Q: Thioredoxin 1, here from Clostridiaceae, has an active site marked by two nearby cysteines, and the first of them sits at the edge of the patch a 75-residue helical minibinder is meant to cover. These are the two chains, each numbered from its first residue.
Target, thioredoxin 1: MLELNKDNFEAEVVQSEKPVFVDFWGDKCEICKELMPGVHGLEEKYADKIKFASLNIGAARRLAISQRVLGLPTMIIYKGGEKVATITPDKISSLDDVENFIKGFCDTL
Starting binder: GEEEDEEEVEEIIEALLEVMLKMLEKVDENNEEIDQALDEFFDAIEKNPKNRKKIAKAMIEFIKRFLAIILKDSD

Structure prediction before any mutation:
Amino acid sequence: MLELNKDNFEAEVVQSEKPVFVDFWGDKCEICKELMPGVHGLEEKYADKIKFASLNIGAARRLAISQRVLGLPTMIIYKGGEKVATITPDKISSLDDVENFIKGFCDTL
Amino acid sequence: GEEEDEEEVEEIIEALLEVMLKMLEKVDENNEEIDQALDEFFDAIEKNPKNRKKIAKAMIEFIKRFLAIILKDSD
């Protein structure tokens, strides 16, 4: 899974031809870390429709705020360089919630 | 009720976020004191990731610290 930072976010997310799923996480977020292996598994399943990336907010503080990330985990789908869907921590209890979020978007393509 | 309180907290968070974004646009991205304030803000978020009232409080503390830094520099 591609790791994002302030230096590659524009090229990899904003200028991407494919939609991009971004997993915003942090070092102290236990639920984020527990979900990460499953999210990597989902990448293989949906790679033909959507690009997967992750962003550690500890390494990109201002970037995370600029995307209005105020809770973890937060996952955002971008299309054409714009946010088109967001799922927040209150909606994420398991990997199934993450897959439903991704599949729900991919079904609209 | 509790739902009304949650809506009010979210409206407050949105307003605070707009202030924070405007404040960050006005400072050098290499300001170490601002970066340290951001570290403390994100530490509070990671410690209380679902508590919207505590997140709002952390935003207020960041804004206060930002202003203290900027007003010191403008003297």
């Amino acid at each position: 899974m591609l790791e994002l930072n302030k230096d590659n976010f524009e090229a990899e997310v904003v200028q991407s031809e494919k939609p991009v799923f971004v997993d915003f996480w942090g070092d102290k977020c236990e639920i984020c870390k527990e979900l990460m292996p499953g999210v990597h598994g989902l990448e293989e399943k949906y790679a033909d429709k959507i690009k997967f990336a992750s962003l550690n907010i500890g390494a990109a503080r201002r970037l995370a705020i600029s995307q209005r990330v105020l809770g973890l985990p937060t996952m955002i789908i971008y299309k054409g360089g714009e946010k088109v869907a967001t799922i927040t921590p209150d909606k994420i209890s398991s990997l199934d919630d993450v897959e439903n979020f991704i599949k729900g978007f991919c079904d609209t393509l | 009720g509790e739902e009304e309180d949650e809506e009010e907290v979210e409206e407050i968070i949105e307003a605070l976020l707009e202030v924070m974004l405007k404040m960050l646009e006005k400072v050098d991205e290499n300001n170490e004191e601002i970066d340290q304030a951001l570290d403390e803000f994100f530490d509070a978020i990671e410690k209380n990731p679902k508590n919207r009232k505590k997140i709002a409080k952390a935003m207020i503390e960041f804004i206060k610290r930002f202003l203290a830094i900027i007003l010191k520099d403008s003297d």
What surrounds that cysteine?

A: The cysteine is the target's C29. Beside it is K28, and nearby is a greasy strip that includes I57, I65 and L70, bordered by three arginines, R61, R62 and R68. P89 and D90 lie at another edge. The starting binder sets leucines, isoleucines and phenylalanines against the greasy strip and acids against the basic residues. Everything here, structures and verdicts alike, is computed; no affinity has been measured.

Q: Take the K50W/I55M mutant. The binder's K50, in the loop before helix 3, rests on the target's P89, and I55 in helix 3 rests on L70. What's the predicted effect on binding?

A: Neutral, so the template stays the starting design. W50 spreads over T88, P89 and D90, and M55 still covers L70. The extra aromatic contact probably adds little at this edge.

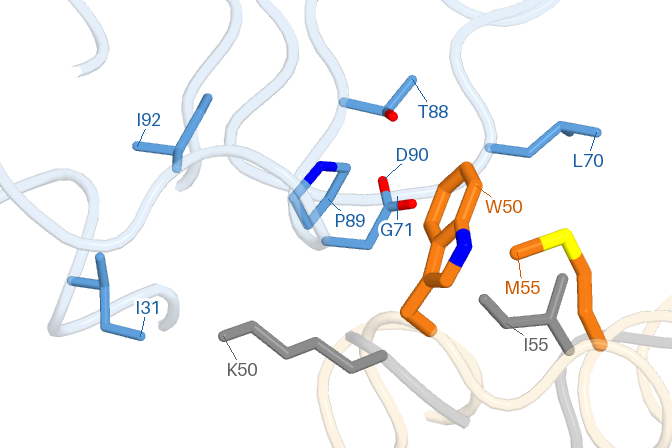
The K50W/I55M mutations near the target's L70, T88, P89 and D90, with the old side chains gray, the new ones orange and the target's residues blue. Here and below, any dashes link polar atoms that lie close in one sampled model; the text goes by what most predictions agree on, which may be fewer bonds.

Q: Now D39E/E46T, both in helix 2. D39 lies against R61 and forms a salt bridge with it. E46 touches G26, K28, I57 and L72, and its side chain hydrogen-bonds to K28's backbone. Does the mutant attach better than before, by prediction?

A: Yes, it is predicted to attach better, and it becomes the template. E39 keeps the salt bridge to R61. T46 gives up the hydrogen bond and now touches K28 and C29. The contacts don't explain the gain, and the two mutations can't be separated here.

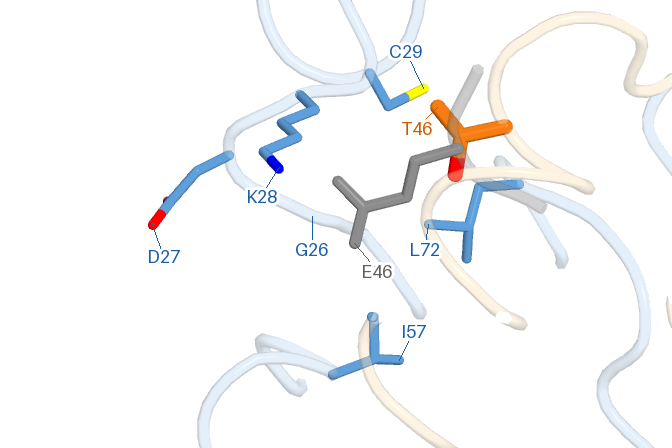
The E46T mutation beside the target's G26, K28, C29, I57 and L72.

Q: In that template, the binder's F42 in helix 2 covers I57, R61 and I65, while K50 touches P89 and D90. Would F42V/K50Y tighten or loosen the predicted grip?

A: Neither, likely; the template is unchanged. V42 still reaches I57 and R61 but not I65, and Y50 keeps both of K50's contacts. Valine is smaller yet still greasy, which may be enough here.

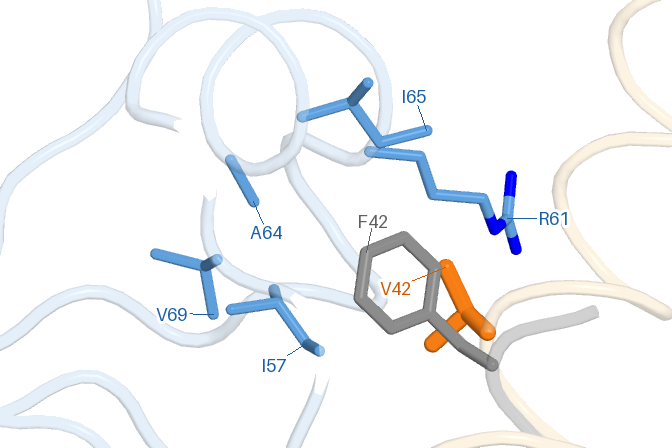
The F42V mutation beside the target's I57, R61 and I65.

Q: E18D/L24Q changes helix 1. E18 forms a salt bridge with R68. L24 rests on I65, and its backbone hydrogen-bonds to R62. Is binding impaired, by prediction?

A: Yes, it is predicted to be impaired, and the template stays. D18 keeps the salt bridge to R68. Q24 touches R62 and I65, but the backbone hydrogen bond is gone. A polar side chain against greasy I65 is a plausible cost, though the mutations come as a pair.

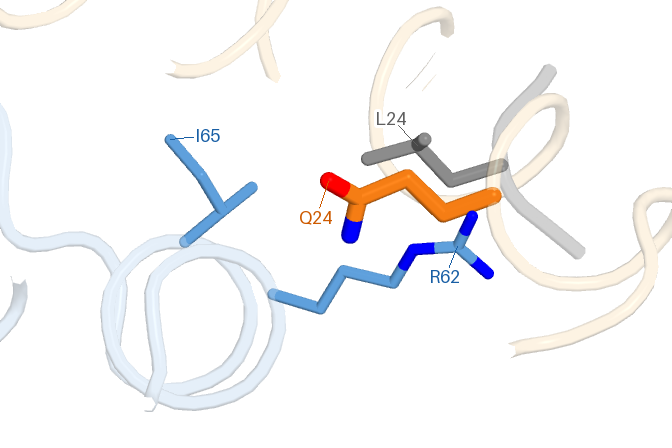
The L24Q mutation beside the target's R62 and I65.

Q: What about E39W/R52F? E39 pairs with R61 through a salt bridge, and R52 in helix 3 only grazes L70. Is this predicted to be a stronger binder than the template, or a weaker one?

A: A much weaker one, by prediction, so the template stands. W39 spreads across I57, R61, I65, L70 and L72, F52 has no lasting contact, and the whole binder shifts its pose. More contact doesn't help here, perhaps because tryptophan is bulky and lacks the charge that pairs with R61.

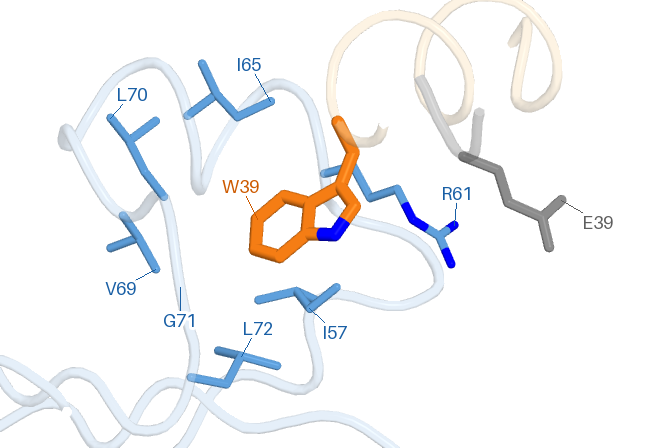
The E39W mutation near the target's I57, R61, I65, L70 and L72, with the old binder laid onto the new pose.

Q: Tell me what L24V/E39D does to predicted affinity. L24 has its contact with I65 and its backbone hydrogen bond to R62; E39 has its salt bridge to R61.

A: Lowers it, by prediction; the template is kept. D39 still pairs with R61, but V24 touches only R62. Valine's smaller side chain may leave I65 less well covered, though E39D could contribute too.

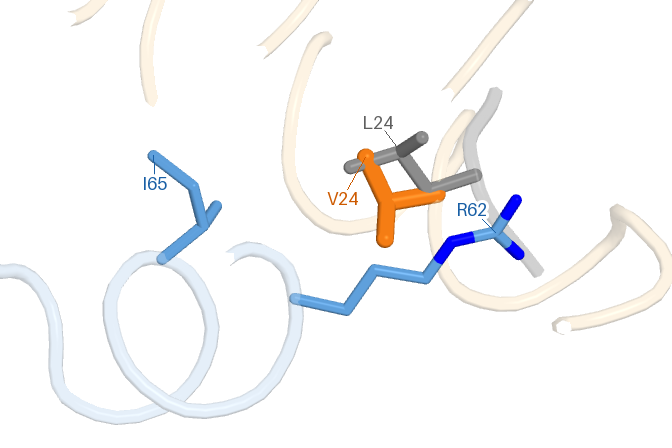
The L24V mutation beside the target's R62 and I65.

Q: M20Q/L38F puts one mutation in helix 1 and one in helix 2. M20 grazes I65, and L38 lies against R61. The predicted effect?

A: Negative, and strongly so; the template holds. F38 touches R61 and I65, and Q20 makes only light contact with I65 and L70. Elsewhere, E18 loses its salt bridge to R68 and F41 loses L70. The larger phenylalanine may crowd its neighbors, but Q20 could share the blame.

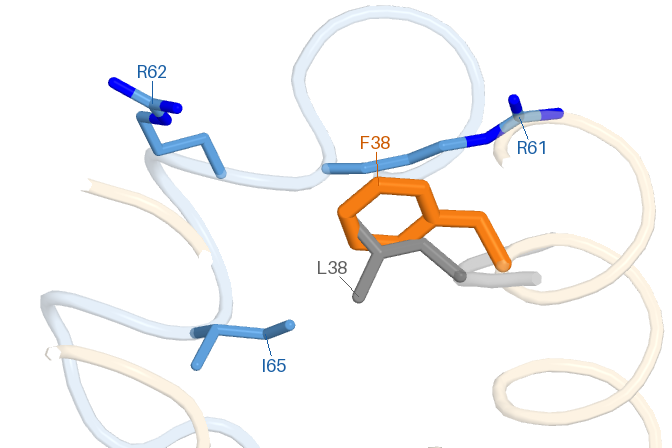
The L38F mutation beside the target's R61, R62 and I65.

Q: L17V/L21I stays within helix 1. L17 rests on R68 and L70, and L21 on I65. Could you say whether the binder is predicted to attach better than before?

A: Yes, it is predicted to attach better, and this becomes the template, carrying D39E/E46T along with it. V17 keeps both contacts, while I21 touches S66 and R68 as well as I65. M20 now rests on I65 too. The differently shaped greasy side chains perhaps fit this surface better, but the pair isn't split.

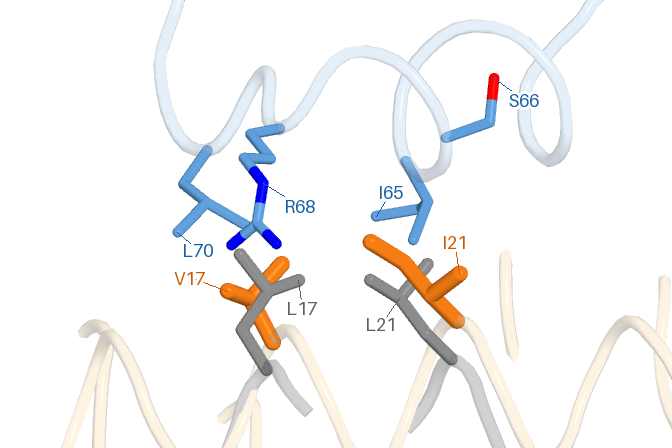
The L17V and L21I mutations beside the target's I65, S66, R68 and L70.

Q: In the new template, E39 lies against R61, and T46 touches K28 and C29. Would E39N/T46E tighten or loosen the predicted grip?

A: Loosen it, by prediction, and the template remains. N39 hydrogen-bonds to R61, and E46 touches K28 and L72 but no longer C29. Asparagine has no negative charge to offer R61, a likely cost, though T46E may matter as well.

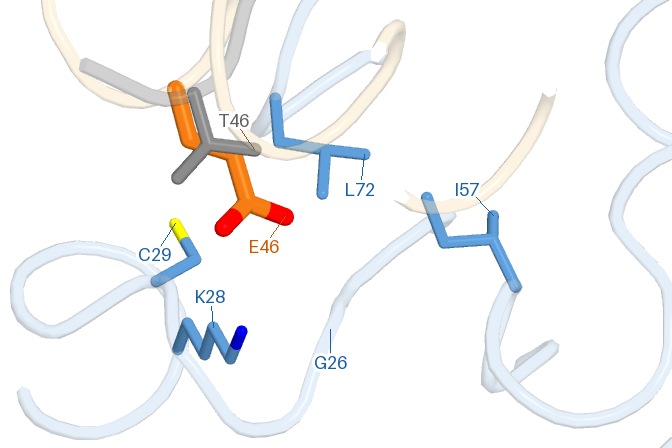
The T46E mutation near the target's K28, C29 and L72.

Q: E39K/F41L changes two helix 2 residues, E39 on R61 and F41 on I65 and L70. Is predicted binding impaired?

A: Yes, impaired, by prediction; the template stays. K39 still touches R61 but brings a positive charge close to K28, and L41 makes only slight contact with I65. Repulsion between like charges is a fair inference, with the smaller residue at 41 a second suspect.

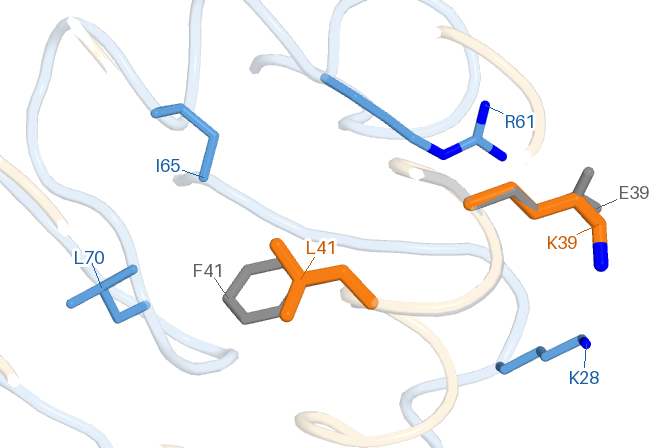
The E39K and F41L mutations beside the target's K28, R61, I65 and L70.

Q: E18L/D35I replaces two acids. E18 in helix 1 pairs with R68, and D35 in helix 2 pairs with R62. Is the mutant predicted to be stronger than the template, or weaker?

A: Far weaker, by prediction, so the template is kept. The model can't place this mutant reliably on the target, so its new contacts can't be read. Losing two negative charges opposite arginines is the likely reason.

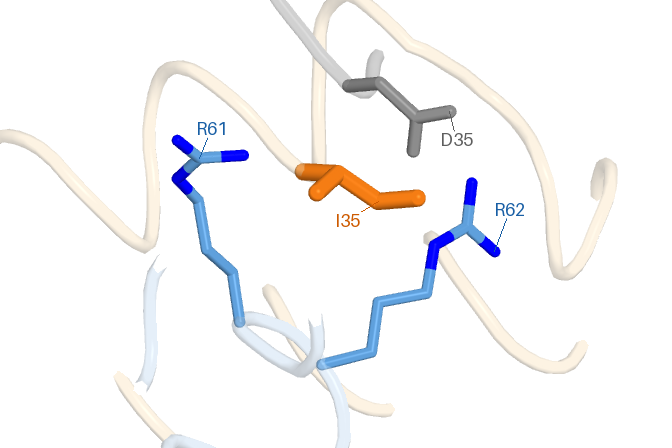
The D35I mutation near the target's R61 and R62, with the variant laid onto the earlier design's pose.

Q: What does N31A/I45L do to predicted affinity? N31, in the loop between helices 1 and 2, touches R62 lightly, and I45 in helix 2 rests on L70.

A: Lowers it, by prediction, and the template stands. L45 still covers L70, while A31 has no steady contact. D35 loses its salt bridge to R62, and L38 no longer touches that arginine. Weaker hold on R62 may be the cause, but which mutation brings it about is unclear.

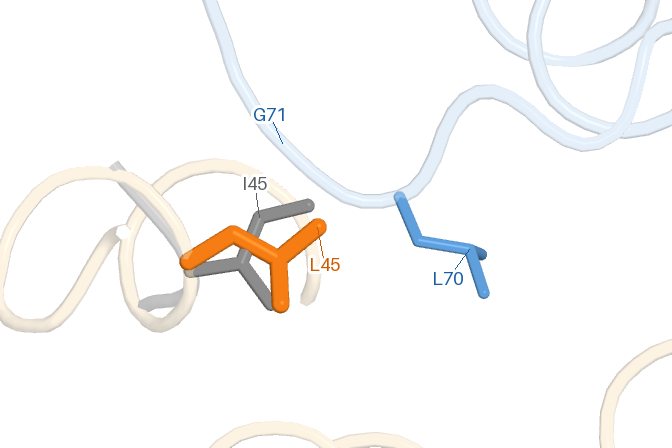
The I45L mutation beside the target's L70 and G71.

Q: E18D/K50N revisits two positions: E18, paired with R68, and K50, touching P89 and D90. The predicted effect?

A: Neutral; the template is unchanged. D18 keeps the salt bridge to R68, and N50 hydrogen-bonds to D90's backbone while losing P89. The retained negative charge at 18 probably matters more than the side chain's length.

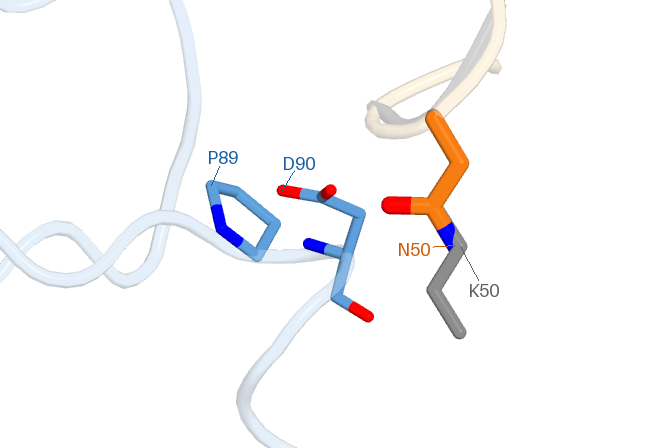
The K50N mutation beside the target's P89 and D90.

Q: F41Y/K50E starts from F41 on I65 and L70, and K50 on P89 and D90. Does the mutant attach better, by prediction?

A: No, it is predicted to attach far less well, and the template holds. Y41 keeps I65 but loses L70, and E50 touches only D90. Two acids facing each other should repel, and tyrosine adds a polar group in a greasy spot; the pair doesn't show which counts more.

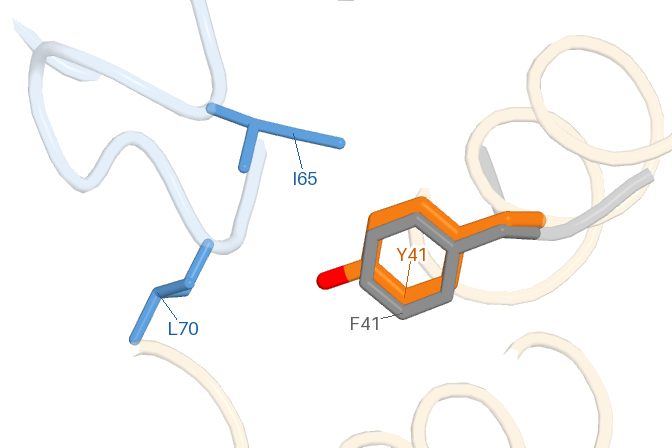
The F41Y mutation beside the target's I65 and L70.

Q: V27T/F42L pairs a loop residue that touches R62 lightly with F42, which covers I57, R61 and I65. Does it tighten or loosen the predicted grip?

A: Neither, likely, so the template stays. T27 hydrogen-bonds to R62, and L42 keeps I57 and R61 but loses I65. D35's salt bridge to R62 also goes. As with valine, a smaller greasy residue at 42 seems tolerable.

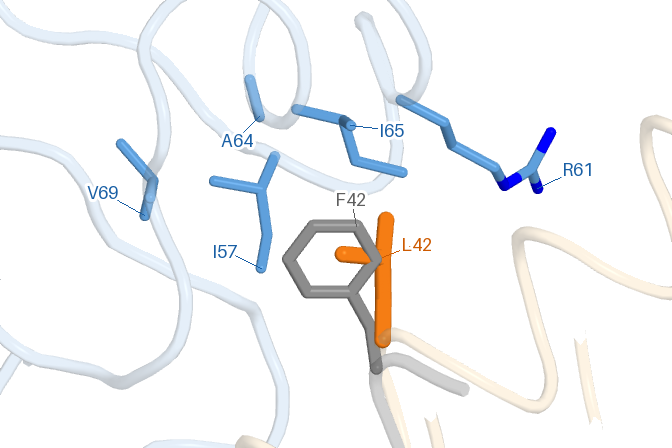
The F42L mutation beside the target's I57, R61 and I65.

Q: Is predicted binding impaired by L38D/E39D? L38 rests on R61 and R62, and E39 on R61.

A: Yes, severely, by prediction; the template is kept. D38 gains a salt bridge to R62, and D39 gains one to R61. Even so, the new charge pairs don't rescue it, perhaps because position 38 needs a greasy side chain.

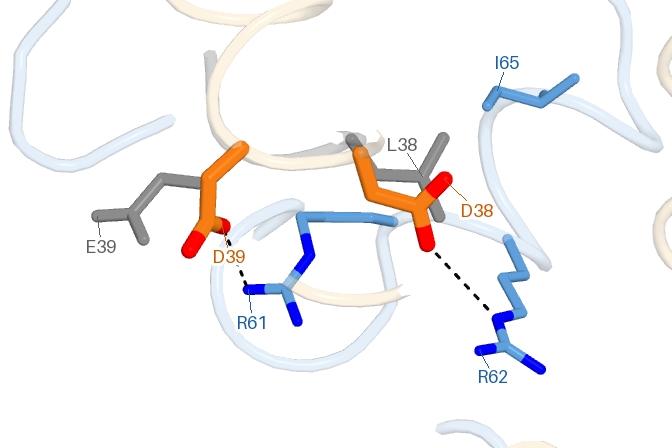
The L38D and E39D mutations beside the target's R61, R62 and I65.

Q: E39F/F42L takes E39 from R61 and F42 from I57, R61 and I65. A stronger predicted binder than the template, or a weaker one?

A: A far weaker one, by prediction, and the template stands. F39 now covers I57, R61 and I65, while L42 moves to L70. Since F42L is tolerated alongside V27T, suspicion falls on E39F, which removes the negative charge near R61.

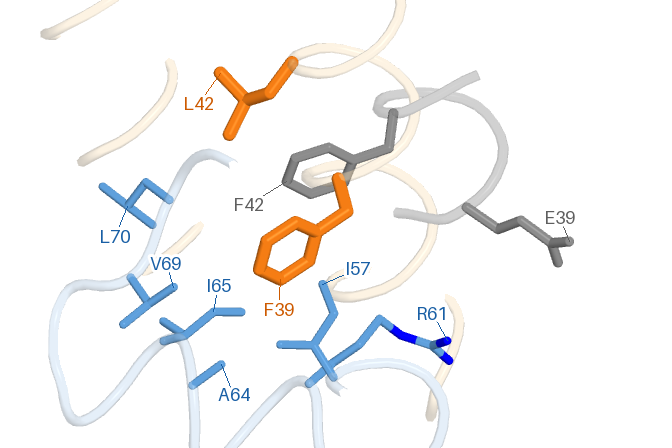
The E39F and F42L mutations near the target's I57, R61, I65 and L70, with the old binder laid onto the new pose.

Q: And what does L38N/E39D do to predicted affinity, given L38 on R61 and R62, and E39 on R61?

A: Lowers it sharply, by prediction; the template is unchanged. N38 touches only R61, and F41 loses I65, although D39 pairs with R61. A polar side chain at 38 again looks costly, though E39D is present both times.

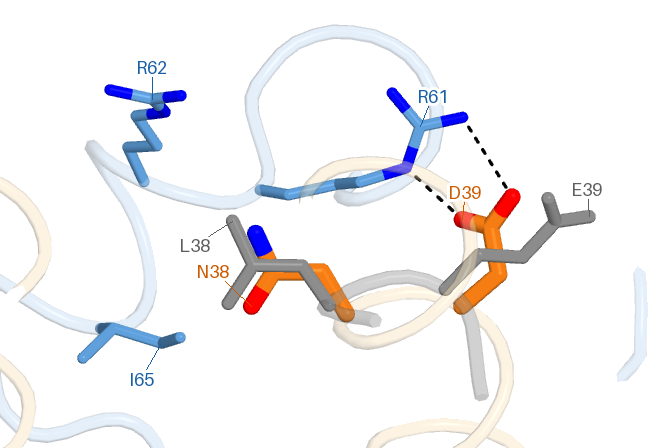
The L38N and E39D mutations beside the target's R61, R62 and I65.

Q: Which design is the best overall, then?

A: The template that carries L17V, L21I, D39E and E46T. It is predicted to bind far better than the starting design, though whether it really binds is unknown.
Best binder: GEEEDEEEVEEIIEALVEVMIKMLEKVDENNEEIDQALEEFFDAITKNPKNRKKIAKAMIEFIKRFLAIILKDSD

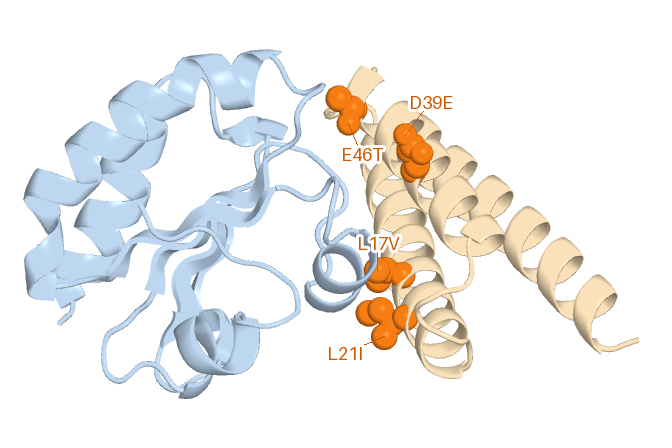
The whole final complex, with the target pale blue, the binder pale orange, and the side chains that differ from the start shown as orange spheres.

Q: So what does this target want from a binder?

A: The predictions favor a greasy core with acids around it. In helix 1, V17 and I21 suit the surface around I65, S66, R68 and L70, and L24 looks better left as leucine than changed to valine or glutamine. In helix 2, L38 is best kept: phenylalanine, aspartate and asparagine all come out far worse there, always with a partner mutation. F41 seems to need its greasy aromatic ring, since leucine and tyrosine both appear in weaker mutants. F42 is more forgiving of valine or leucine.

Acids belong opposite the arginines: E18 or D18 for R68, D35 for R62, and E39 for R61. At 39, tryptophan, phenylalanine, asparagine and lysine all appear in weaker mutants, and so does aspartate, so glutamate is the safest choice, though no mutation there is tested alone. T46, beside K28 and C29, is favored over glutamate, with the same doubt. Position 50, near P89 and D90, accepts tryptophan, tyrosine or asparagine without gain, but glutamate beside D90 is best avoided. Above all, added contact is no guarantee: the mutants with tryptophan or phenylalanine at 39 touch more of the target and are still predicted to bind far worse.